Editing a nanobody against a CopY family repressor

The target was a CopY family transcriptional repressor from Gammaproteobacteria, possibly represented here by just one of its domains. The site considered was a surface where helices, a loop and strands meet.

Target sequence: MKLGELEKLLLNYLWRVKIANAKQAHLHFEKIRGGTLNTIQSTLDRLYKKGLLSRKKCSHAFAYSPAIERKELLGSLITDITQELAKNDSEAVLEAFVDISSQLDPLSLQRLEDLIASRKNEIIKKDD

The binder was a nanobody (VHH) of 112 residues, with three variable loops, CDR1, CDR2 and CDR3, carried on a framework.

Starting binder sequence: EVQLVESGGGLVQAGGSLRLSCVASGIDIEGLLLAWYRQPPGNERDWVATILDTLTKYADSVKGRFTVSRDNAKNTLYLQMNSLEPEDTATYYCWDDYNDIWGQGTLVTVSS

In silico complex, binder last:
């Protein structure tokens, strides 16, 4: 799945605000990057057709909400890349993930370690 | 010069209720997308509720217990919190999407 720059920005916006119509999204992005309401509307419609947003008709316009959470989309994209480029070489994927996390900020490695510990505890409890 | 000021926080027993207010100045809230967030002690800020005109959306953890509303004549956003639990203990902030500004926060403490 390929996402354009504005599609990514709108997804991040909707993950933050949880529900918006094209007018509210346009007001938000007009002051940051400019652009037209028509461009925002067509981009929201594309995201809806891609299954990344849901929508509900309210009065005179659609209100859009995320249909998929950020974590779910990231997992799908990582899975696609892993299957196409790494051929299920999990060690290569893990090494790349650690390297990227180290470059982002010093606390990312600690967060990764904490997440691993939590997941191991959940697996142990489930088996009991 | 846009400001948001939260109030109505305090100490309340589990099962109790509180009503938070967020008074806006320097901007008319009518037509704005507004939200409530909360930051539990020692934790990151969590989304609670969003309101846009008549549309509302709530975090799963507060659905059925919290109600967001607004009074445009008083330029005030409200959060009615019922059936409070100790896990609701946090500093509550209102947020204005258009100006990307936060209030100073109001502390809610729910005791057992």
């Amino acid at each position: 799945m390929k996402l354009g720059e504005l599609e990514k920005l709108l997804l991040n916006y909707l993950w933050r605000v949880k529900i918006a119509n094209a007018k509210q999204a346009h007001l938000h992005f007009e002051k940051i990057r400019g652009g037209t309401l028509n461009t925002i509307q067509s981009t929201l419609d594309r995201l809806y057709k891609k299954g990344l947003l849901s929508r509900k008709k309210c009065s005179h316009a659609f209100a859009y909400s995320p249909a998929i959470e950020r974590k779910e989309l990231l997992g799908s994209l990582i899975t696609d890349i892993t299957q196409e480029l790494a051929k299920n070489d999990s060690e290569a994927v893990l090494e790349a993930f650690v390297d990227i996390s180290s470059q982002l900020d010093p606390l990312s490695l600690q967060r990764l370690e904490d997440l691993i510990a939590s997941r191991k505890n959940e697996i142990i409890k489930k088996d009991d | 010069e846009v400001q948001l000021v939260e109030s109505g926080g305090g100490l309340v027993q589990a099962g109790g209720s509180l009503r938070l207010s967020c008074v806006a100045s320097g901007i008319d809230i009518e037509g704005l997308l507004l939200a409530w967030y909360r930051q539990p002690p020692g934790n990151e800020r969590d989304w609670v509720a969003t309101i846009l005109d008549t549309l509302t959306k709530y975090a799963d953890s507060v659905k059925g217990r919290f109600t967001v509303s607004r009074d445009n004549a008083k330029n005030t956003l409200y959060l009615q919190m019922n059936s409070l639990e100790p896990e609701d203990t946090a500093t509550y902030y209102c947020w204005d999407d258009y100006n990307d500004i936060w209030g100073q926060g109001t502390l809610v403490t729910v005791s057992s």

Residues were numbered sequentially along each chain, without an antibody numbering scheme. On the target, the site comprised helical residues Y13, R16, V17, Q24, L27, H28 and K31, loop residues K18, I19, A20 and N21, and strand residues C58, A63 and S65. All structures and binding effects described here were computed, and only experiments could confirm them.

Each candidate was made from the running best and compared with it. At first this was the starting design, which could not be placed on the target with confidence.

The first candidate carried N99R in CDR3 and came out about level in the prediction. A small neutral amide had become a long, positively charged side chain. Neither version had a dependable position on the target, so there were no contacts to compare, and the starting design stayed.

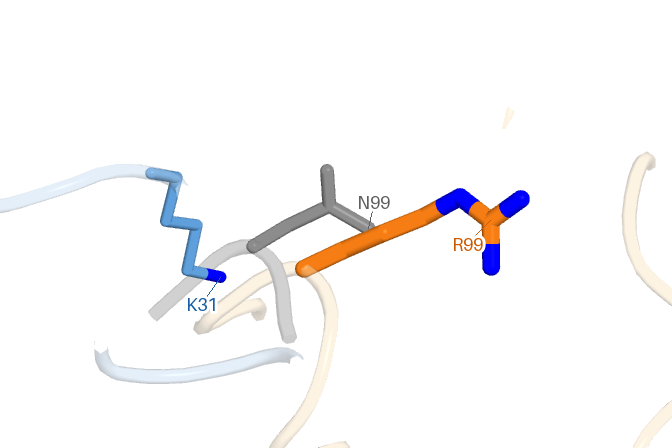
N99R is shown near target K31, with the old side chain in gray, the new one in orange and target residues in blue. Each close-up shows one of several predicted models, with close polar atoms joined by dashes; a bond that most other predictions lack is treated as absent in the text.

The edit K57R, in CDR2, was expected to reduce affinity. Arginine preserved the positive charge but replaced lysine's compact amine with a broad, flat guanidinium group. With the binder's placement still uncertain, the setback could not be traced to any interaction.

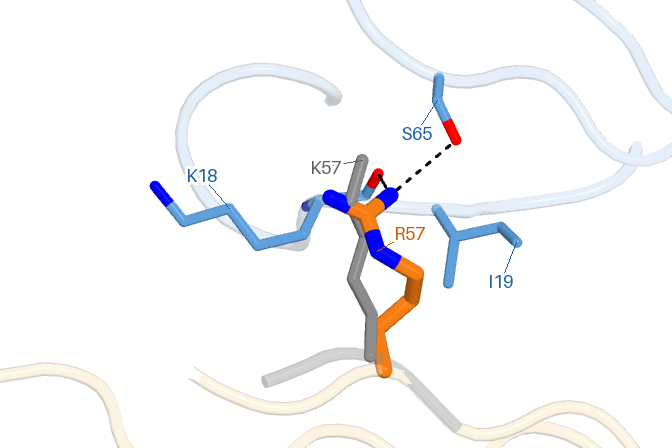
K57R is shown with target K18, I19 and S65.

N99D left the predicted binding essentially unchanged. Aspartate has nearly the shape of asparagine but carries a negative charge. Neither sign of charge at this CDR3 position had therefore helped the starting design, whose binding arrangement remained unresolved.

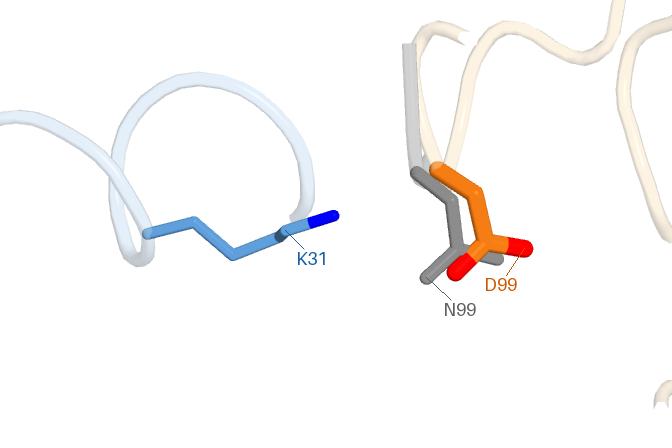
N99D is shown near target K31.

With D97L, also in CDR3, the candidate came out behind in the prediction. Leucine removed both the charge and the side-chain hydrogen bonding capacity of aspartate. Polarity might have mattered here, but no reliable contacts were available to support that inference.

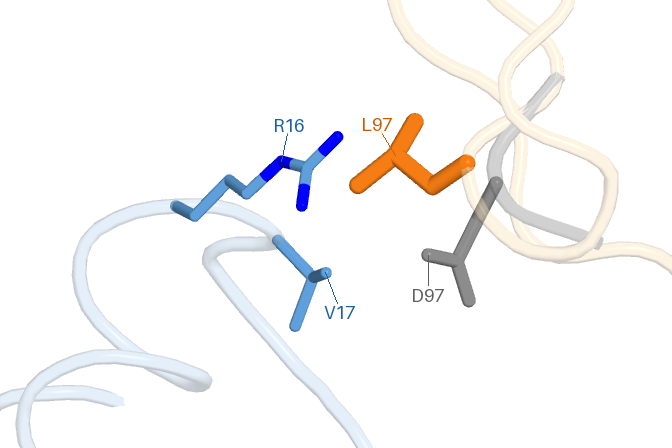
D97L is shown with target R16 and V17, the old binder laid onto the new pose.

In CDR1, L33F caused the modelled interface to deteriorate. The position stayed hydrophobic, while a branched side chain gave way to a larger, rigid ring. The structures were too uncertain to show whether bulk was the cause, and leucine was retained.

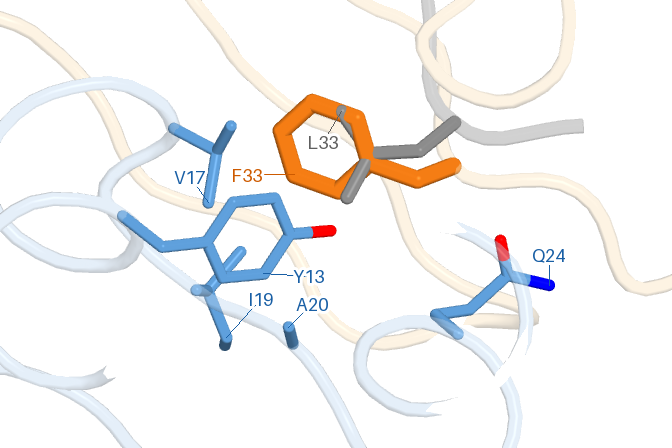
L33F is shown with target Y13, V17, I19, A20 and Q24.

The CDR2 edit T50W was expected to reduce affinity. Tryptophan needs much more room than threonine and lacks its hydroxyl group. Either difference could have mattered, but the binder again had no well-defined placement from which to judge.

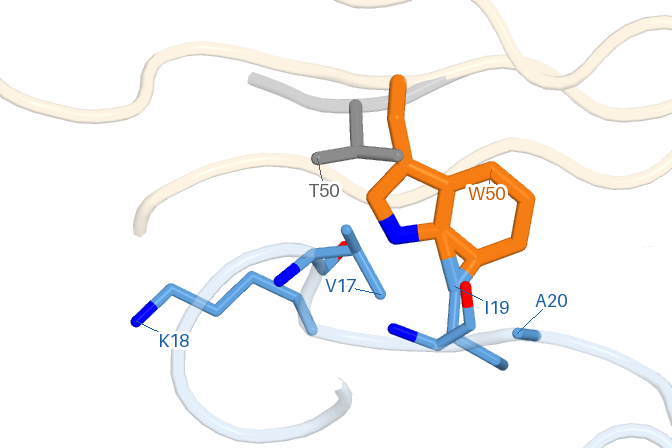
T50W is shown with target V17, K18, I19 and A20.

Y98V, in CDR3, came out behind in the prediction. Valine shortened the side chain and gave up tyrosine's ring and hydroxyl together. No trustworthy contacts explained the result, and tyrosine stayed.

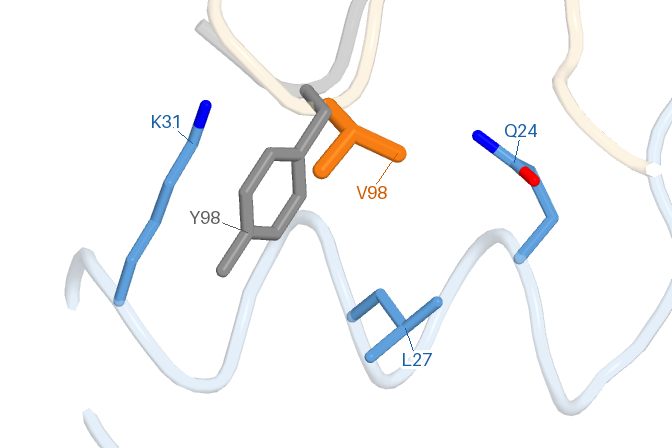
Y98V is shown with target Q24, L27 and K31.

When the CDR2 lysine was replaced in K57N, the modelled interface deteriorated. Asparagine is shorter and uncharged, yet the charged arginine had also fared worse, so charge alone seemed insufficient. Lysine's particular reach and shape might have counted, although the uncertain structures could not establish this.

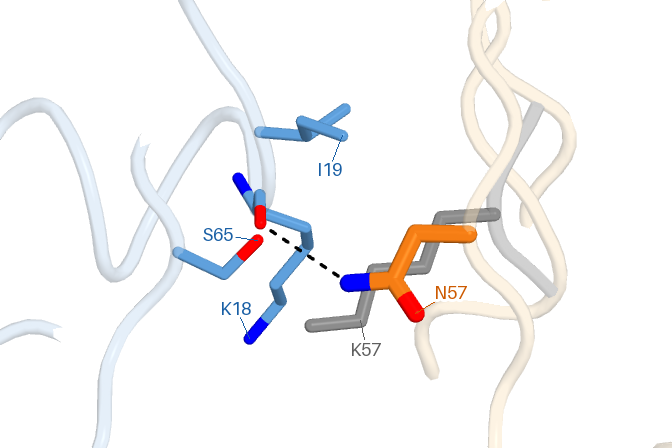
K57N is shown with target K18, I19 and S65.

The next candidate, L52F in CDR2, came out far ahead in the prediction. For the first time the binder took up a well-defined position, with its F52 lying against target I19, A20, N21 and Q24. A phenyl ring offers a broad, rigid face, which plausibly covered this junction of loop and helix better than leucine could. That explanation was an inference, since the leucine version offered no reliable contacts for comparison. L52F became the running best.

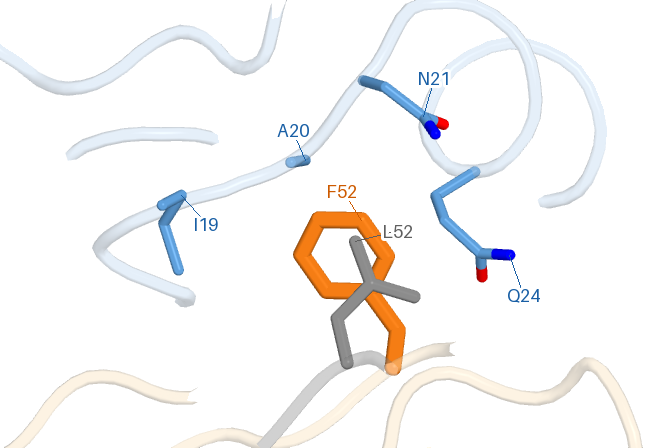
L52F is shown with target I19, A20, N21 and Q24.

On this background, D97P was expected to reduce affinity sharply. In the running best, D97 of CDR3 hydrogen bonded to target Y13 and H28 and rested against both. With proline, the binder no longer had a credible placement. Proline cannot make those side-chain hydrogen bonds, and it also constrains the backbone, so lost polar contacts or a distorted loop could have been responsible. The edit was discarded.

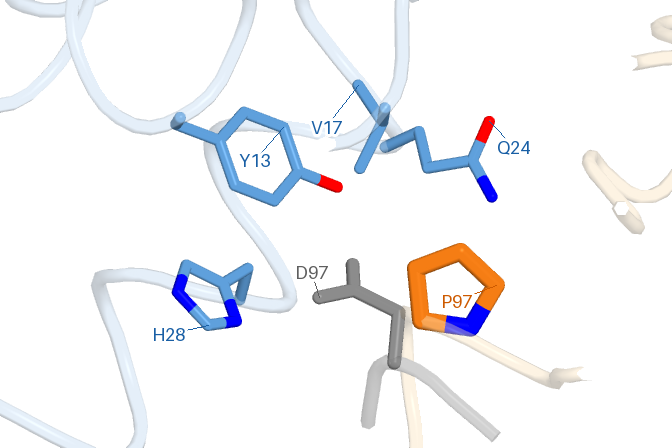
D97P is shown with target Y13, V17, Q24 and H28.

The modelled interface deteriorated with F52M. Methionine still touched target A20, N21 and Q24, but it lost the contact that phenylalanine had made with I19. Elsewhere in CDR2, the binder's K57 lost its hydrogen bond to the backbone of target K18. Since both leucine and methionine fared worse than phenylalanine, hydrophobicity alone was apparently not enough. The ring probably spanned the patch more fully and helped to hold the neighboring residues in place, and F52 was kept.

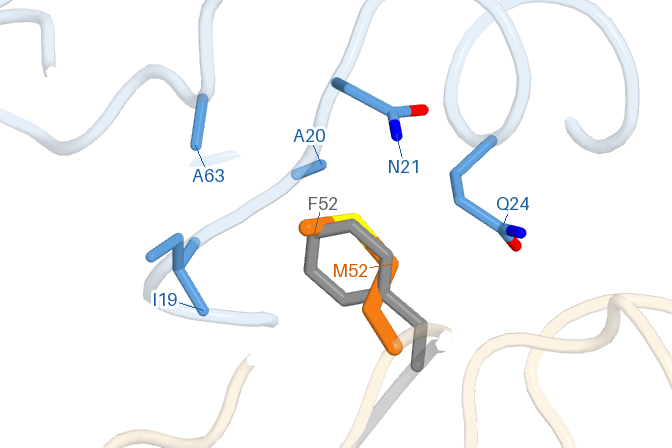
F52M is shown with target I19, A20, N21, Q24 and A63.

D97N produced a large improvement in the modelled interface. Like aspartate, asparagine hydrogen bonded to target Y13 and lay against Y13 and H28. It added hydrogen bonds to the side chain and backbone of target Q24, while the bond to H28 now came from the binder's backbone. The binder's W95 and D100 also gained contact with H28.

The chemistry suggested a reason. A carboxylate normally only accepts hydrogen bonds, whereas an amide of almost the same size can also donate them, for example to a backbone carbonyl. Asparagine thus seemed to suit this polar stretch of helix in a way that aspartate, leucine and proline could not. The running best became L52F+D97N.

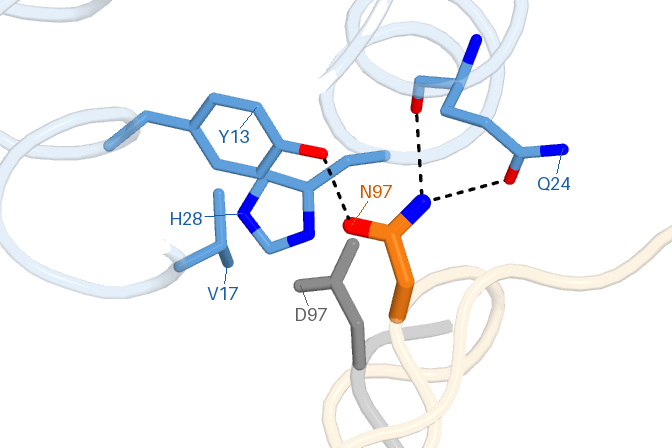
D97N is shown with target Y13, V17, Q24 and H28.

N97Y came out far behind in the prediction. The asparagine's network with target Y13, Q24 and H28 gave way to a complex that could not be modelled with confidence. Tyrosine can donate and accept hydrogen bonds too, but its hydroxyl sits at the far end of a bulky ring. The position probably needed polar groups close to the backbone, and N97 was retained.

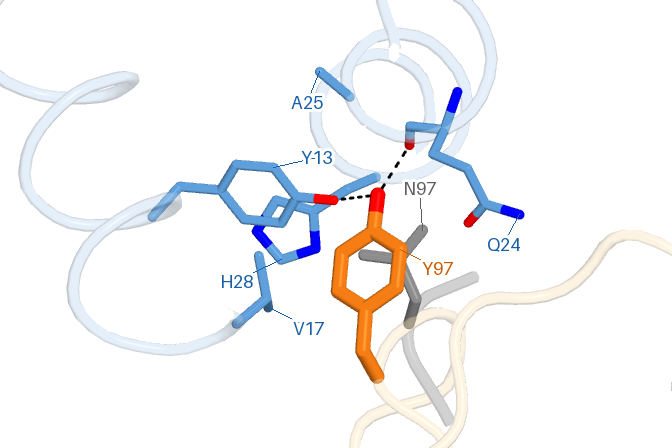
N97Y is shown with target Y13, V17, Q24, A25 and H28.

At the adjacent CDR3 position, Y98W was expected to reduce affinity greatly. Tyrosine had rested against target L27 and K31, both of which offer aliphatic surface to a ring. With tryptophan, the binder's placement became uncertain. Taken with the earlier valine result, this suggested that tyrosine's size and shape suited the position, with valine perhaps too short and tryptophan too wide. Y98 stayed.

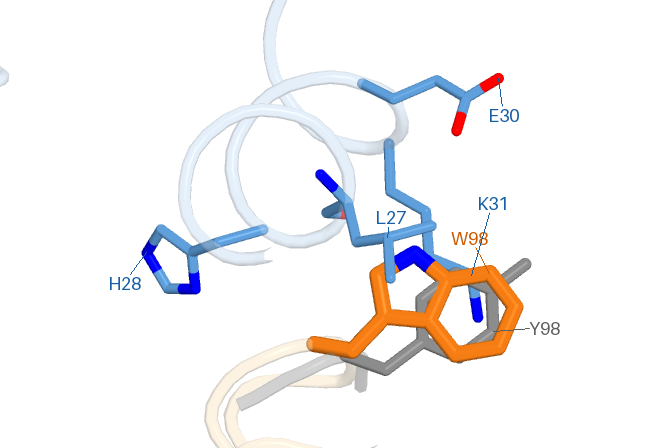
Y98W is shown with target L27, H28, E30 and K31, the variant laid onto the earlier design's pose.

The edit N99S was expected to enhance affinity. Asparagine had hydrogen bonded to target K31, whereas the shorter serine only grazed that residue, so the contacts did not explain the gain. A hydrogen bond to an exposed, flexible lysine is often worth little because water competes for both partners, and serine may have suited the CDR3 loop better. The neutral results for arginine and aspartate were compatible with a dispensable contact, though they came from the poorly placed starting design. The running best became L52F+D97N+N99S.

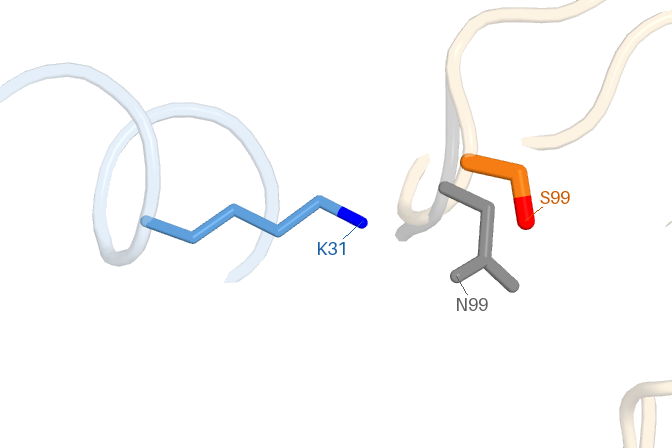
N99S is shown near target K31.

Back in CDR2, L55R came out behind in the prediction. Leucine had touched target C58, and arginine kept that contact while also reaching A63. The wider contact did not account for the decline. One possible cause was that these small, largely nonpolar strand residues offered nothing to compensate arginine's charge. Leucine was kept.

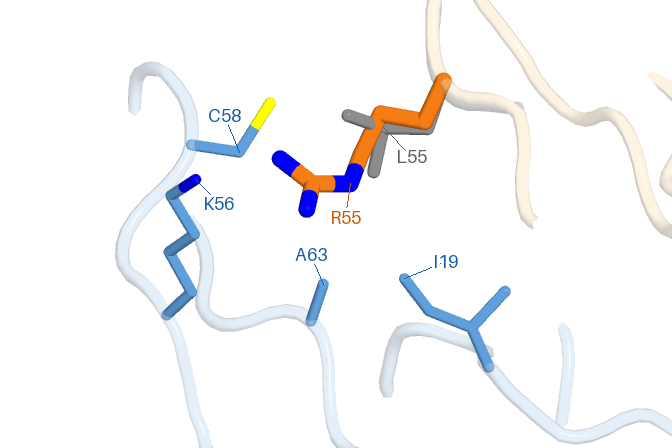
L55R is shown with target I19, K56, C58 and A63.

With L32T in CDR1, the modelled interface neither improved nor deteriorated appreciably. Leucine had leaned on target L27, while the smaller, more polar threonine left that residue and only brushed Q24. The contact with L27 from this position therefore seemed to contribute little. The running best was left as it was.

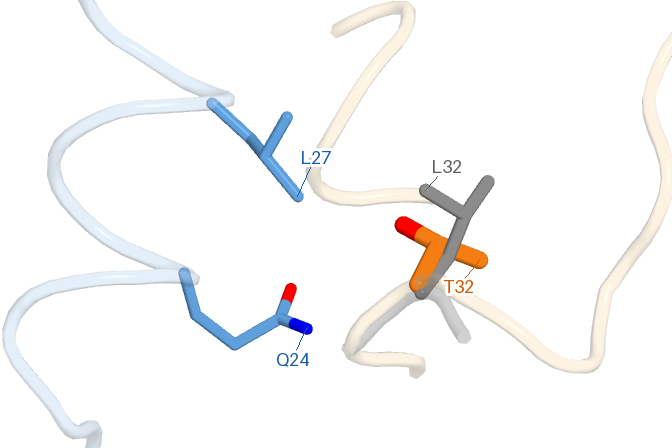
L32T is shown with target Q24 and L27.

The best design overall was L52F+D97N+N99S. It came out far ahead of the starting design in the prediction and had a confidently modelled interface.

Final binder sequence: EVQLVESGGGLVQAGGSLRLSCVASGIDIEGLLLAWYRQPPGNERDWVATIFDTLTKYADSVKGRFTVSRDNAKNTLYLQMNSLEPEDTATYYCWDNYSDIWGQGTLVTVSS

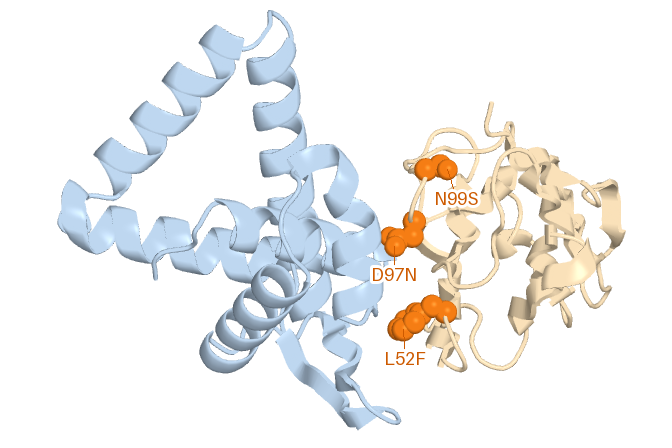
The whole final complex is shown with the target in pale blue, the binder in pale orange and the side chains that differ from the start as orange spheres.

For this target, the predictions favored two features above all. One was a phenyl ring at binder position 52, covering target I19, A20, N21 and Q24. The other was a compact, neutral amide at binder position 97, hydrogen bonding to target Y13 and Q24 while its backbone engaged H28. Beside it, they favored tyrosine at 98 against target L27 and K31, and a small serine at 99.

Several original residues completed the modelled interface. The binder's L33 lay against target V17, A20 and Q24, and its backbone, like that of G31, hydrogen bonded to Q24. Binder T50 and K57 hydrogen bonded to the target backbone at V17 and K18, respectively, with K57 also reaching S65, and binder L55 touched target C58. Around target R16, the binder supplied a salt bridge from D100, a hydrogen bond to the backbone from framework Y37 and packing from W95, while framework W47 rested on target K18. These last four binder residues and G31 were never edited, so their individual importance remained unknown.

The predictions disfavored leucine or methionine at binder position 52, aspartate, leucine, proline or tyrosine at 97, tryptophan at 98 and arginine at 55. With less certainty, because the binder was poorly placed at the time, they also disfavored aromatic bulk at 33 and 50, arginine or asparagine at 57 and valine at 98. Position 32 tolerated threonine. Overall, they favored side chains whose shape and hydrogen bonding matched the local surface, and extra bulk or an extra contact was no guarantee of a better design.